# Shaping a minibinder against a DUF222 protein

The binder covered a helical surface on a DUF222 domain-containing protein from *Mycolicibacterium thermoresistibile*: a nonpolar strip rich in leucine and alanine, bordered by glutamates and arginines.

Target sequence: MDSNISGPEPSGAPSARAQWAAVLDELEAAEAALLRAPVHSLSGPQLLELIRRLEILERRTRAHQQRLLGRLVAESVAGSVAGSVGKALRISPAEAHRRITEARGLAS

Starting minibinder, 79 residues: SEREALRELFLRTLNIYVSVLKMSPGVSPETVEEAERLAKEAETDPEAAEKLVDIIAKAILSPGQAERLRRSFEEIFLA

Modelled complex:
């Protein structure tokens, strides 16, 4: 189905969907590498820098997720979105509702 | 600008890898300093981004990971 993203047709630049998937895969790989970094040899200042960088990464990832959620909400019938979001993200229905409400506020 | 957003995310990937380099005991301080300089320059200079990809690939990536990262760079910056 999607195994031929950069395949025979169209031959040329990958689709926007394929480019986004590739970039997000690389970001996830880098995040995994960061989380696996050896911490036992870090100095106190190095540990603090790692904590700061993880905080920044989390905030940026959440902001991007909120933008995507806002788009999903705008494209969907309101009553069914919270259930789908809760299952996909493995969070409680209450948390899903809170995120959806926040995303609607940011969309304005 | 979709391409600008993709480039921004790719540069974030590189900056995360610079953090990994700083924590890697086998990476010299000189290599880390060069990587940090290149990361700042990469915001406006694709050649700096390319050099940074090479440093990351050689220092901390497997051949498969390196090939994938280089290919993504080429598609986003050199296409």
């Amino acid at each position: 189905m999607d195994s031929n993203i950069s395949g025979p047709e169209p031959s040329g630049a990958p689709s926007a969907r394929a480019q986004w998937a590739a970039v997000l895969d690389e970001l996830e790989a880098a995040e995994a590498a960061l989380l696996r970094a050896p911490v036992h040899s870090l100095s106190g200042p190095q540990l603090l820098e790692l904590i700061r960088r993880l905080e920044i990464l989390e905030r940026r990832t959440r902001a991007h997720q909120q933008r995507l959620l806002g788009r999903l909400v705008a494209e969907s019938v309101a009553g069914s979105v919270a259930g789908s979001v809760g299952k996909a993200l493995r969070i409680s229905p209450a948390e899903a509702h809170r995120r959806i409400t926040e995303a609607r506020g940011l969309a304005s | 600008s979709e391409r600008e957003a993709l480039r921004e995310l790719f540069l974030r990937t590189l900056n995360i890898y610079v953090s990994v380099l700083k924590m890697s005991p086998g990476v010299s301080p000189e290599t880390v300093e060069e990587a940090e300089r290149l990361a700042k320059e990469a915001e406006t200079d694709p050649e700096a981004a390319e050099k940074l990809v090479d440093i990351i690939a050689k220092a901390i990536l497997s051949p498969g990971q390196a090939e994938r990262l280089r290919r993504s760079f080429e598609e986003i910056f050199l296409a």

Binder helix 1 ran along this strip, with L6 and L9 against target W20 and V23, I16 near the middle, and M23 at the far end. Helix 4 lay beside target V23 and E26.

All structures and outcomes here came from computational predictions, not measurements. Each trial modified the parent sequence, the best design up to that point. Residues belong to the binder unless labelled as the target's.

## Trial 1: Positions 16, 25, 69 and 72

I16->T/P25->Y/L69->E/S72->D ranked far worse than the starting design. I16 had nestled among target A30, E31, L34 and L57, a mostly nonpolar patch that threonine would fill less well. The replacements at 69 and 72 also put negative charges near target E26. Either could have hurt, but the variant had no reliable pose to inspect.

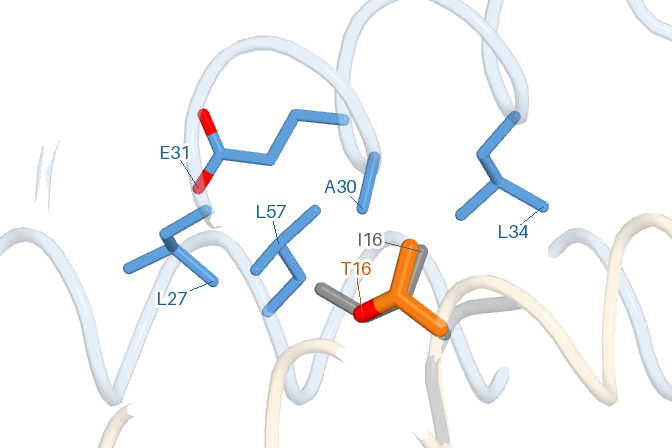
I16->T overlaid on the parent pose near target A30, L34 and L57, with the old side chain gray, the new one orange and target residues blue. Only one of the repeated predictions is pictured each time, with dashes for its possible hydrogen bonds; only those that persist from model to model count as bonds in the text.

## Trial 2: Positions 69 and 72

L69->F/S72->T was predicted to be helpful and became the parent sequence. On helix 4, F69 kept leucine's contact with target E26. S72 had only grazed the surface, whereas T72 settled against target A22, V23 and E26. Its extra methyl group plausibly improved the fit, although R68 lost its salt bridge to target E26.

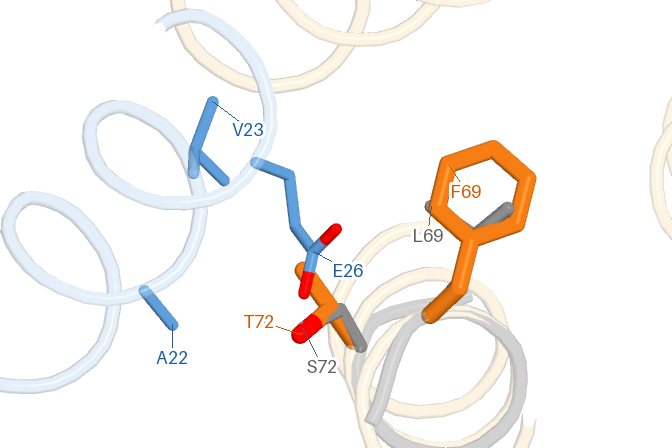
S72->T and L69->F beside target A22, V23 and E26.

## Trial 3: Positions 6 and 22

L6->Y/K22->R was expected to reduce affinity and was dropped. Y6 gained hydrogen bonds to target W20 and the backbone of target A16, but lost leucine's contact with target V23. Position 22 stayed marginal, suggesting that the new bonds did not repay the lost nonpolar contact.

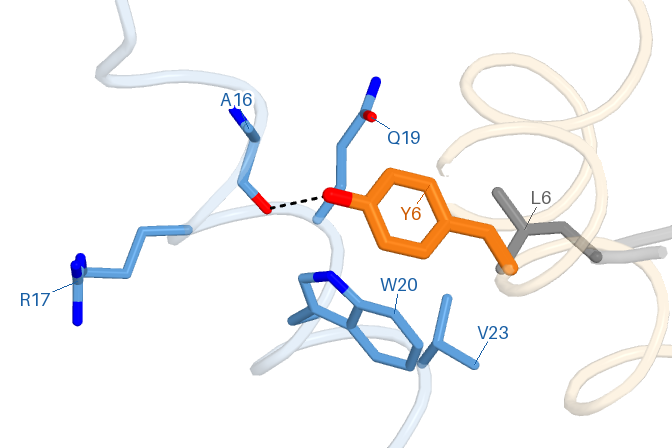
L6->Y near target A16, Q19, W20 and V23.

## Trial 4: Positions 12, 13, 16 and 69

R12->G/T13->V/I16->K/F69->L ranked worse, leaving the parent sequence unchanged. G12 largely gave up contact with target R60, and glycine may also have loosened helix 1. K16 reached target L27 but left target L34 and formed no salt bridge. V13 and L69 kept their predecessors' partners.

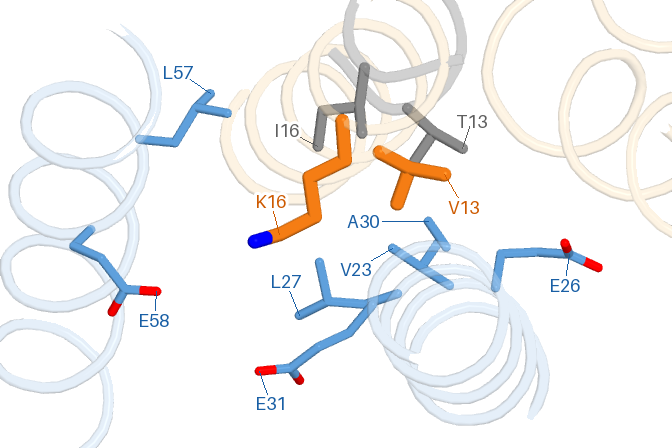
I16->K and T13->V beside target E26, L27, A30 and L57.

## Trial 5: Positions 12 and 23

With R12->Y/M23->K, the design was expected to be a weaker binder and was set aside. Y12 removed a positive charge near target R60 and met target L27 and L57. However, M23 had touched target L34, A37, L42 and L50, of which lysine retained only L42. A charge in that nonpolar hollow probably outweighed any benefit.

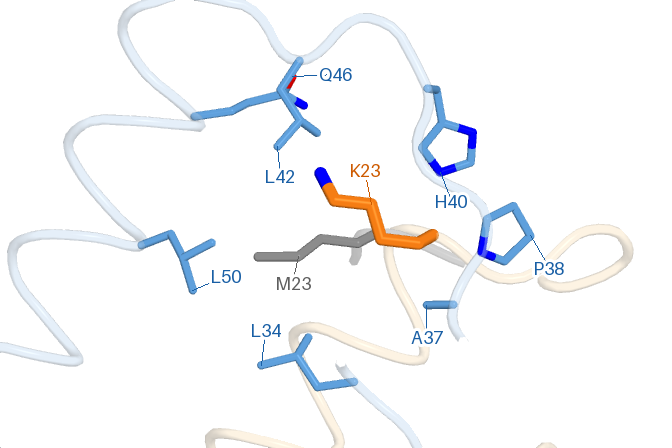
M23->K near target L34, A37, L42 and L50.

## Trial 6: Positions 2, 12, 17 and 19

E2->D/R12->N/Y17->L/S19->R was predicted to be very harmful and was discarded. Y17 had rested on target A30, while S19 lay near target R53, which an arginine might repel. Without a dependable pose, the cause remained uncertain.

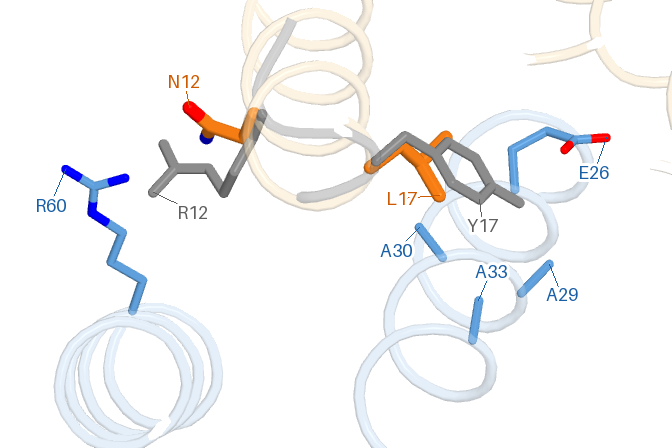
Y17->L and R12->N overlaid on the parent pose near target A30 and R60.

## Trial 7: Positions 12, 13, 16 and 19

R12->I/T13->V/I16->K/S19->L was expected to enhance affinity and was carried forward. I12 touched target R60 without charge repulsion, and E43 on helix 2 gained a salt bridge to that arginine. K16 lay along target L27, A30 and L34, pairing its charged tip with target E31. Where serine had made little contact, L19 engaged target L34, L50, R53 and L54.

V13 and K16 had also appeared in trial 4, so the accompanying residues apparently mattered.

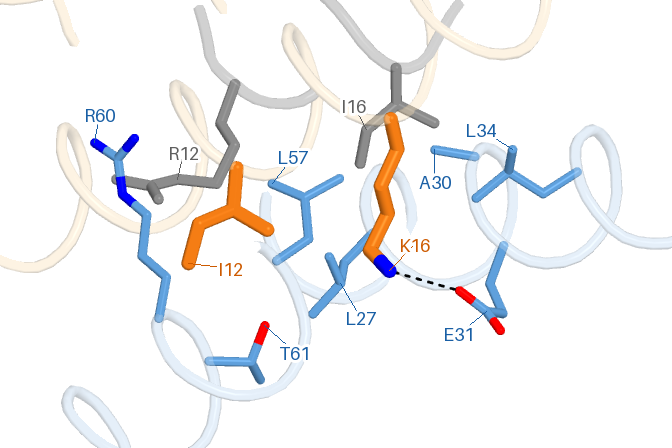
I16->K and R12->I among target L27, E31, L34 and R60.

## Trial 8: Positions 2, 6, 23 and 68

E2->Q/L6->D/M23->Q/R68->N ranked far worse and was not kept. L6 had sat against target Q19, W20 and V23, and M23 against target A37, L42 and L50. Polar replacements may have loosened both ends of helix 1, though the variant could not be placed with confidence.

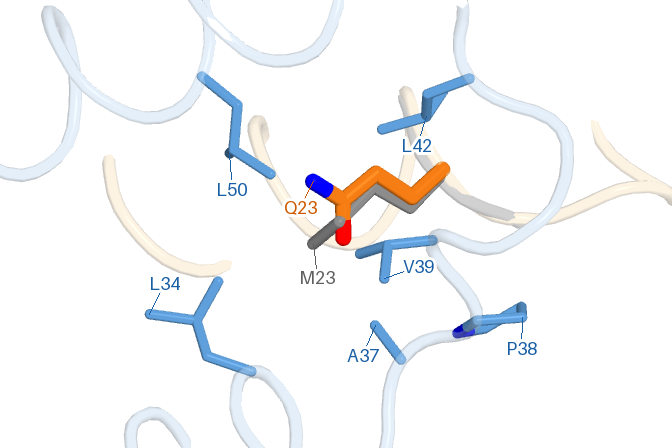
M23->Q overlaid on the parent pose near target A37, L42 and L50.

## Trial 9: Positions 12, 16, 69 and 72

I12->R/K16->I/F69->L/T72->G was expected to give a much weaker binder, so the parent sequence stood. R12 lost isoleucine's contact with target R60, and I16 could not form lysine's salt bridge to target E31. L69 still touched target E26, but G72 had no lasting partner. Losses on both helices probably contributed.

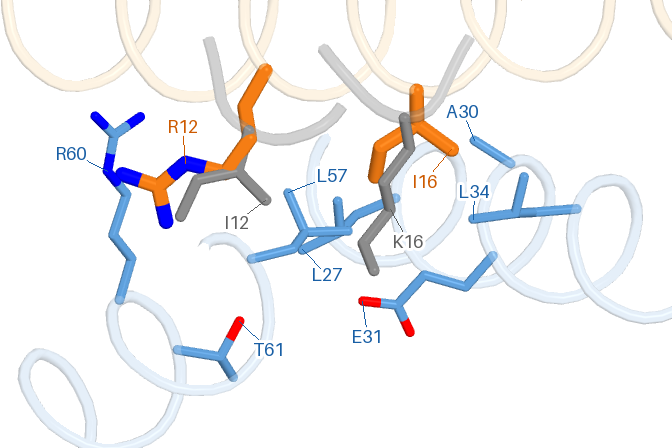
K16->I and I12->R near target E31, L34, L57 and R60.

## Trial 10: Positions 6, 9, 19 and 43

L6->I/L9->M/L19->K/E43->M was predicted to be strongly harmful and was rejected. No trustworthy pose emerged. M43 could not preserve the salt bridge to target R60, and K19 would bring positive charge beside target R53. Reshaping both leucines at target W20 and V23 may have added to the cost.

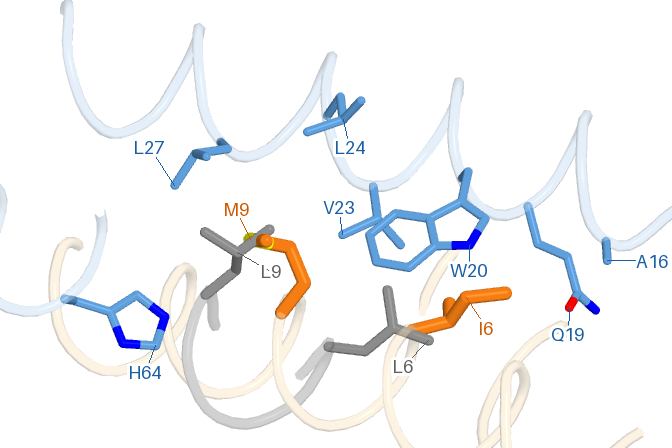
L9->M and L6->I with target Q19, W20, V23 and H64.

## Trial 11: Positions 3, 5, 9 and 17

R3->K/A5->S/L9->W/Y17->R ranked better and became the parent sequence. L9 had contacted target W20, V23 and H64. The broad tryptophan ring left target V23 but spanned target W20, L27, T61, H64 and L68. S5 and R17 kept the earlier contacts, and K3 only brushed target Q19. W9 was thus the likeliest contributor, although it was never tested alone.

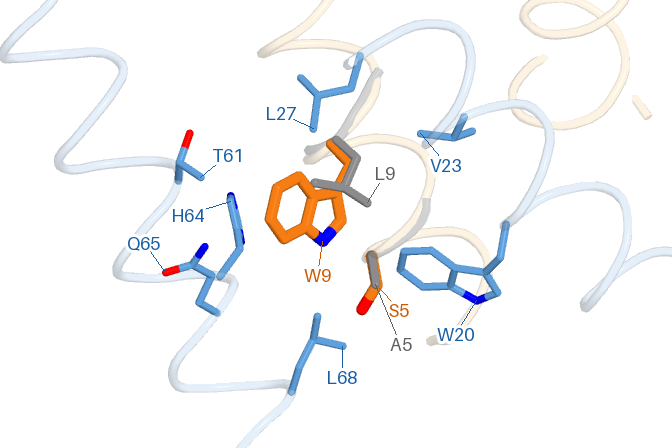
L9->W and A5->S among target W20, L27, T61, H64 and L68.

## Trial 12: Positions 3, 8, 19 and 76

For K3->Y/E8->N/L19->D/I76->L, reduced affinity was expected, and the parent sequence was retained. D19 formed a salt bridge with target R53 but abandoned target L50 and L54. N8 lost glutamate's hydrogen bond to target H64 and salt bridge to target R67, while L76 drew back from target Q19 and V23. The gains, including Y3 against target Q19, apparently did not compensate.

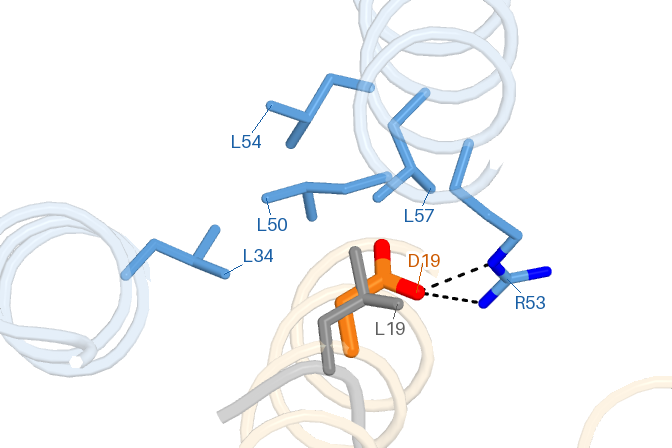
L19->D beside target L50, R53 and L54.

## Trial 13: Positions 8, 16, 20 and 36

E8->T/K16->H/V20->I/E36->D ranked far worse and was dropped. I20 added contact with target A30, and D36 preserved the salt bridge to target R53. T8 and H16 still touched the surface but lost the salt bridges to target R67 and E31, respectively, which may explain the decline.

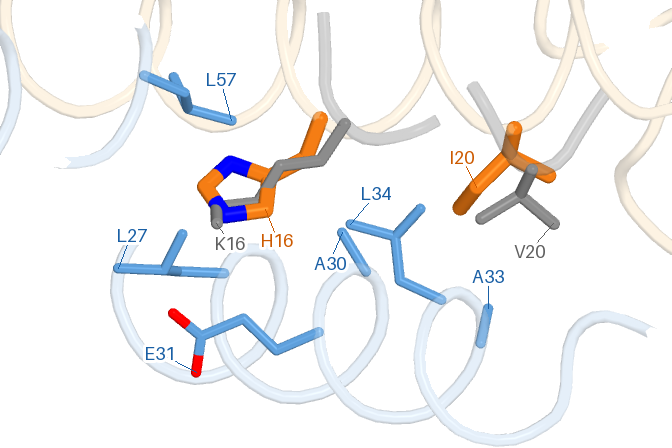
K16->H and V20->I near target A30, E31, A33 and L34.

## Trial 14: Positions 8, 12, 17 and 68

E8->D/I12->R/R17->N/R68->Q was expected to reduce affinity sharply and was discarded. Arginine would restore a positive charge beside target R60, and aspartate might fall short of glutamate's partners, target H64 and R67. There was no convincing pose against which to check either idea.

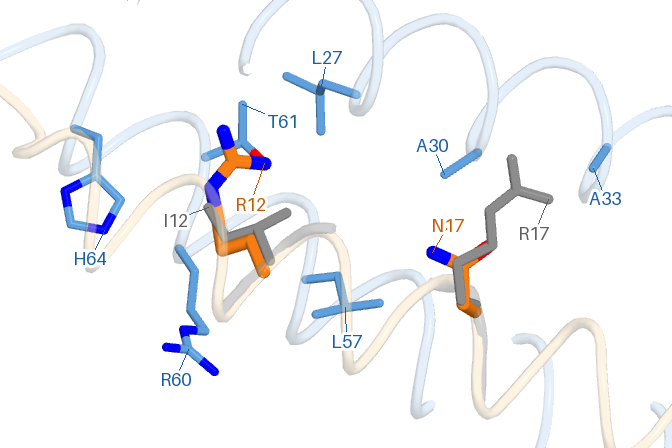
I12->R and R17->N overlaid on the parent pose near target A30, R60, T61 and H64.

## Trial 15: Positions 2, 9, 12 and 16

E2->Q/W9->L/I12->N/K16->W was predicted to be very harmful and was not adopted. Q2 lost glutamate's hydrogen bond to target W20 and salt bridge to target R71. L9 no longer reached target T61 or L68, and N12 exchanged nonpolar contact for a hydrogen bond to target T61. W16 touched more of the surface than lysine, but could not pair a charge with target E31. Its bulk seemingly failed to offset these losses.

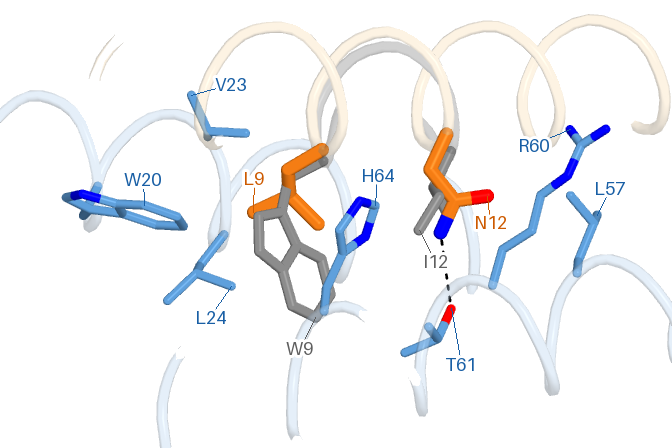
W9->L and I12->N near target W20, V23, T61 and H64.

## Trial 16: Positions 8, 13, 23 and 75

E8->L/V13->F/M23->E/E75->S ranked far worse and was set aside. Its placement was unreliable, but the parent's contacts suggested several liabilities. L8 could not pair with target R67, F13 might crowd target E26 and L27, and E23 would bring charge against target A37 and L50.

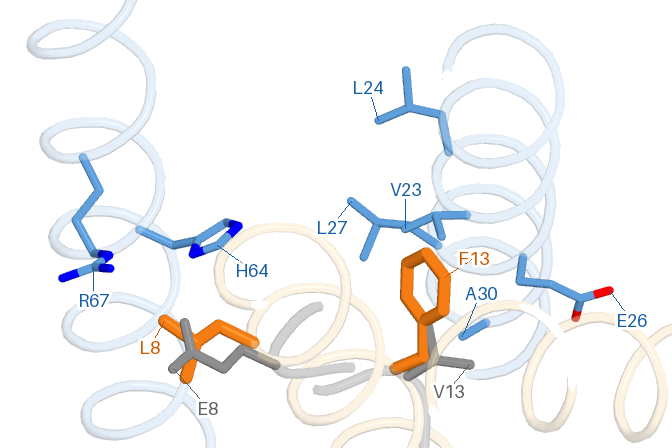
V13->F and E8->L with target E26, L27, H64 and R67.

## What this target wants from a binder

The best design came from trial 11 and included the replacements from trials 2 and 7. It ranked far better than the start, with a confidently predicted interface.

Final sequence: SEKESLREWFLIVLNKRVLVLKMSPGVSPETVEEAERLAKEAETDPEAAEKLVDIIAKAILSPGQAERFRRTFEEIFLA

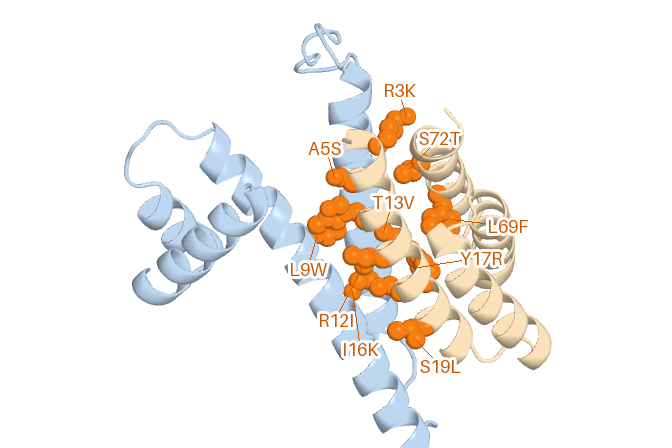
The final complex, with the target pale blue, the binder pale orange and side chains that differ from the start as orange spheres.

The predictions favored a nonpolar face along helix 1: leucine at 6 and 19, a broad aromatic ring at 9, branched side chains at 12, 13 and 20, and methionine at 23. F69, T72 and I76 extended that face from helix 4. Around it, they favored complementary charges, with K16 meeting target E31, and E2, E8, E36 and E43 meeting target R71, R67, R53 and R60, respectively.

They disfavored designs with charged or strongly polar residues at 6, 19 or 23, arginine at 12, glycine at 12 or 72, or the loss of glutamate at 8. Because replacements always came in groups, each single-position preference remains an inference.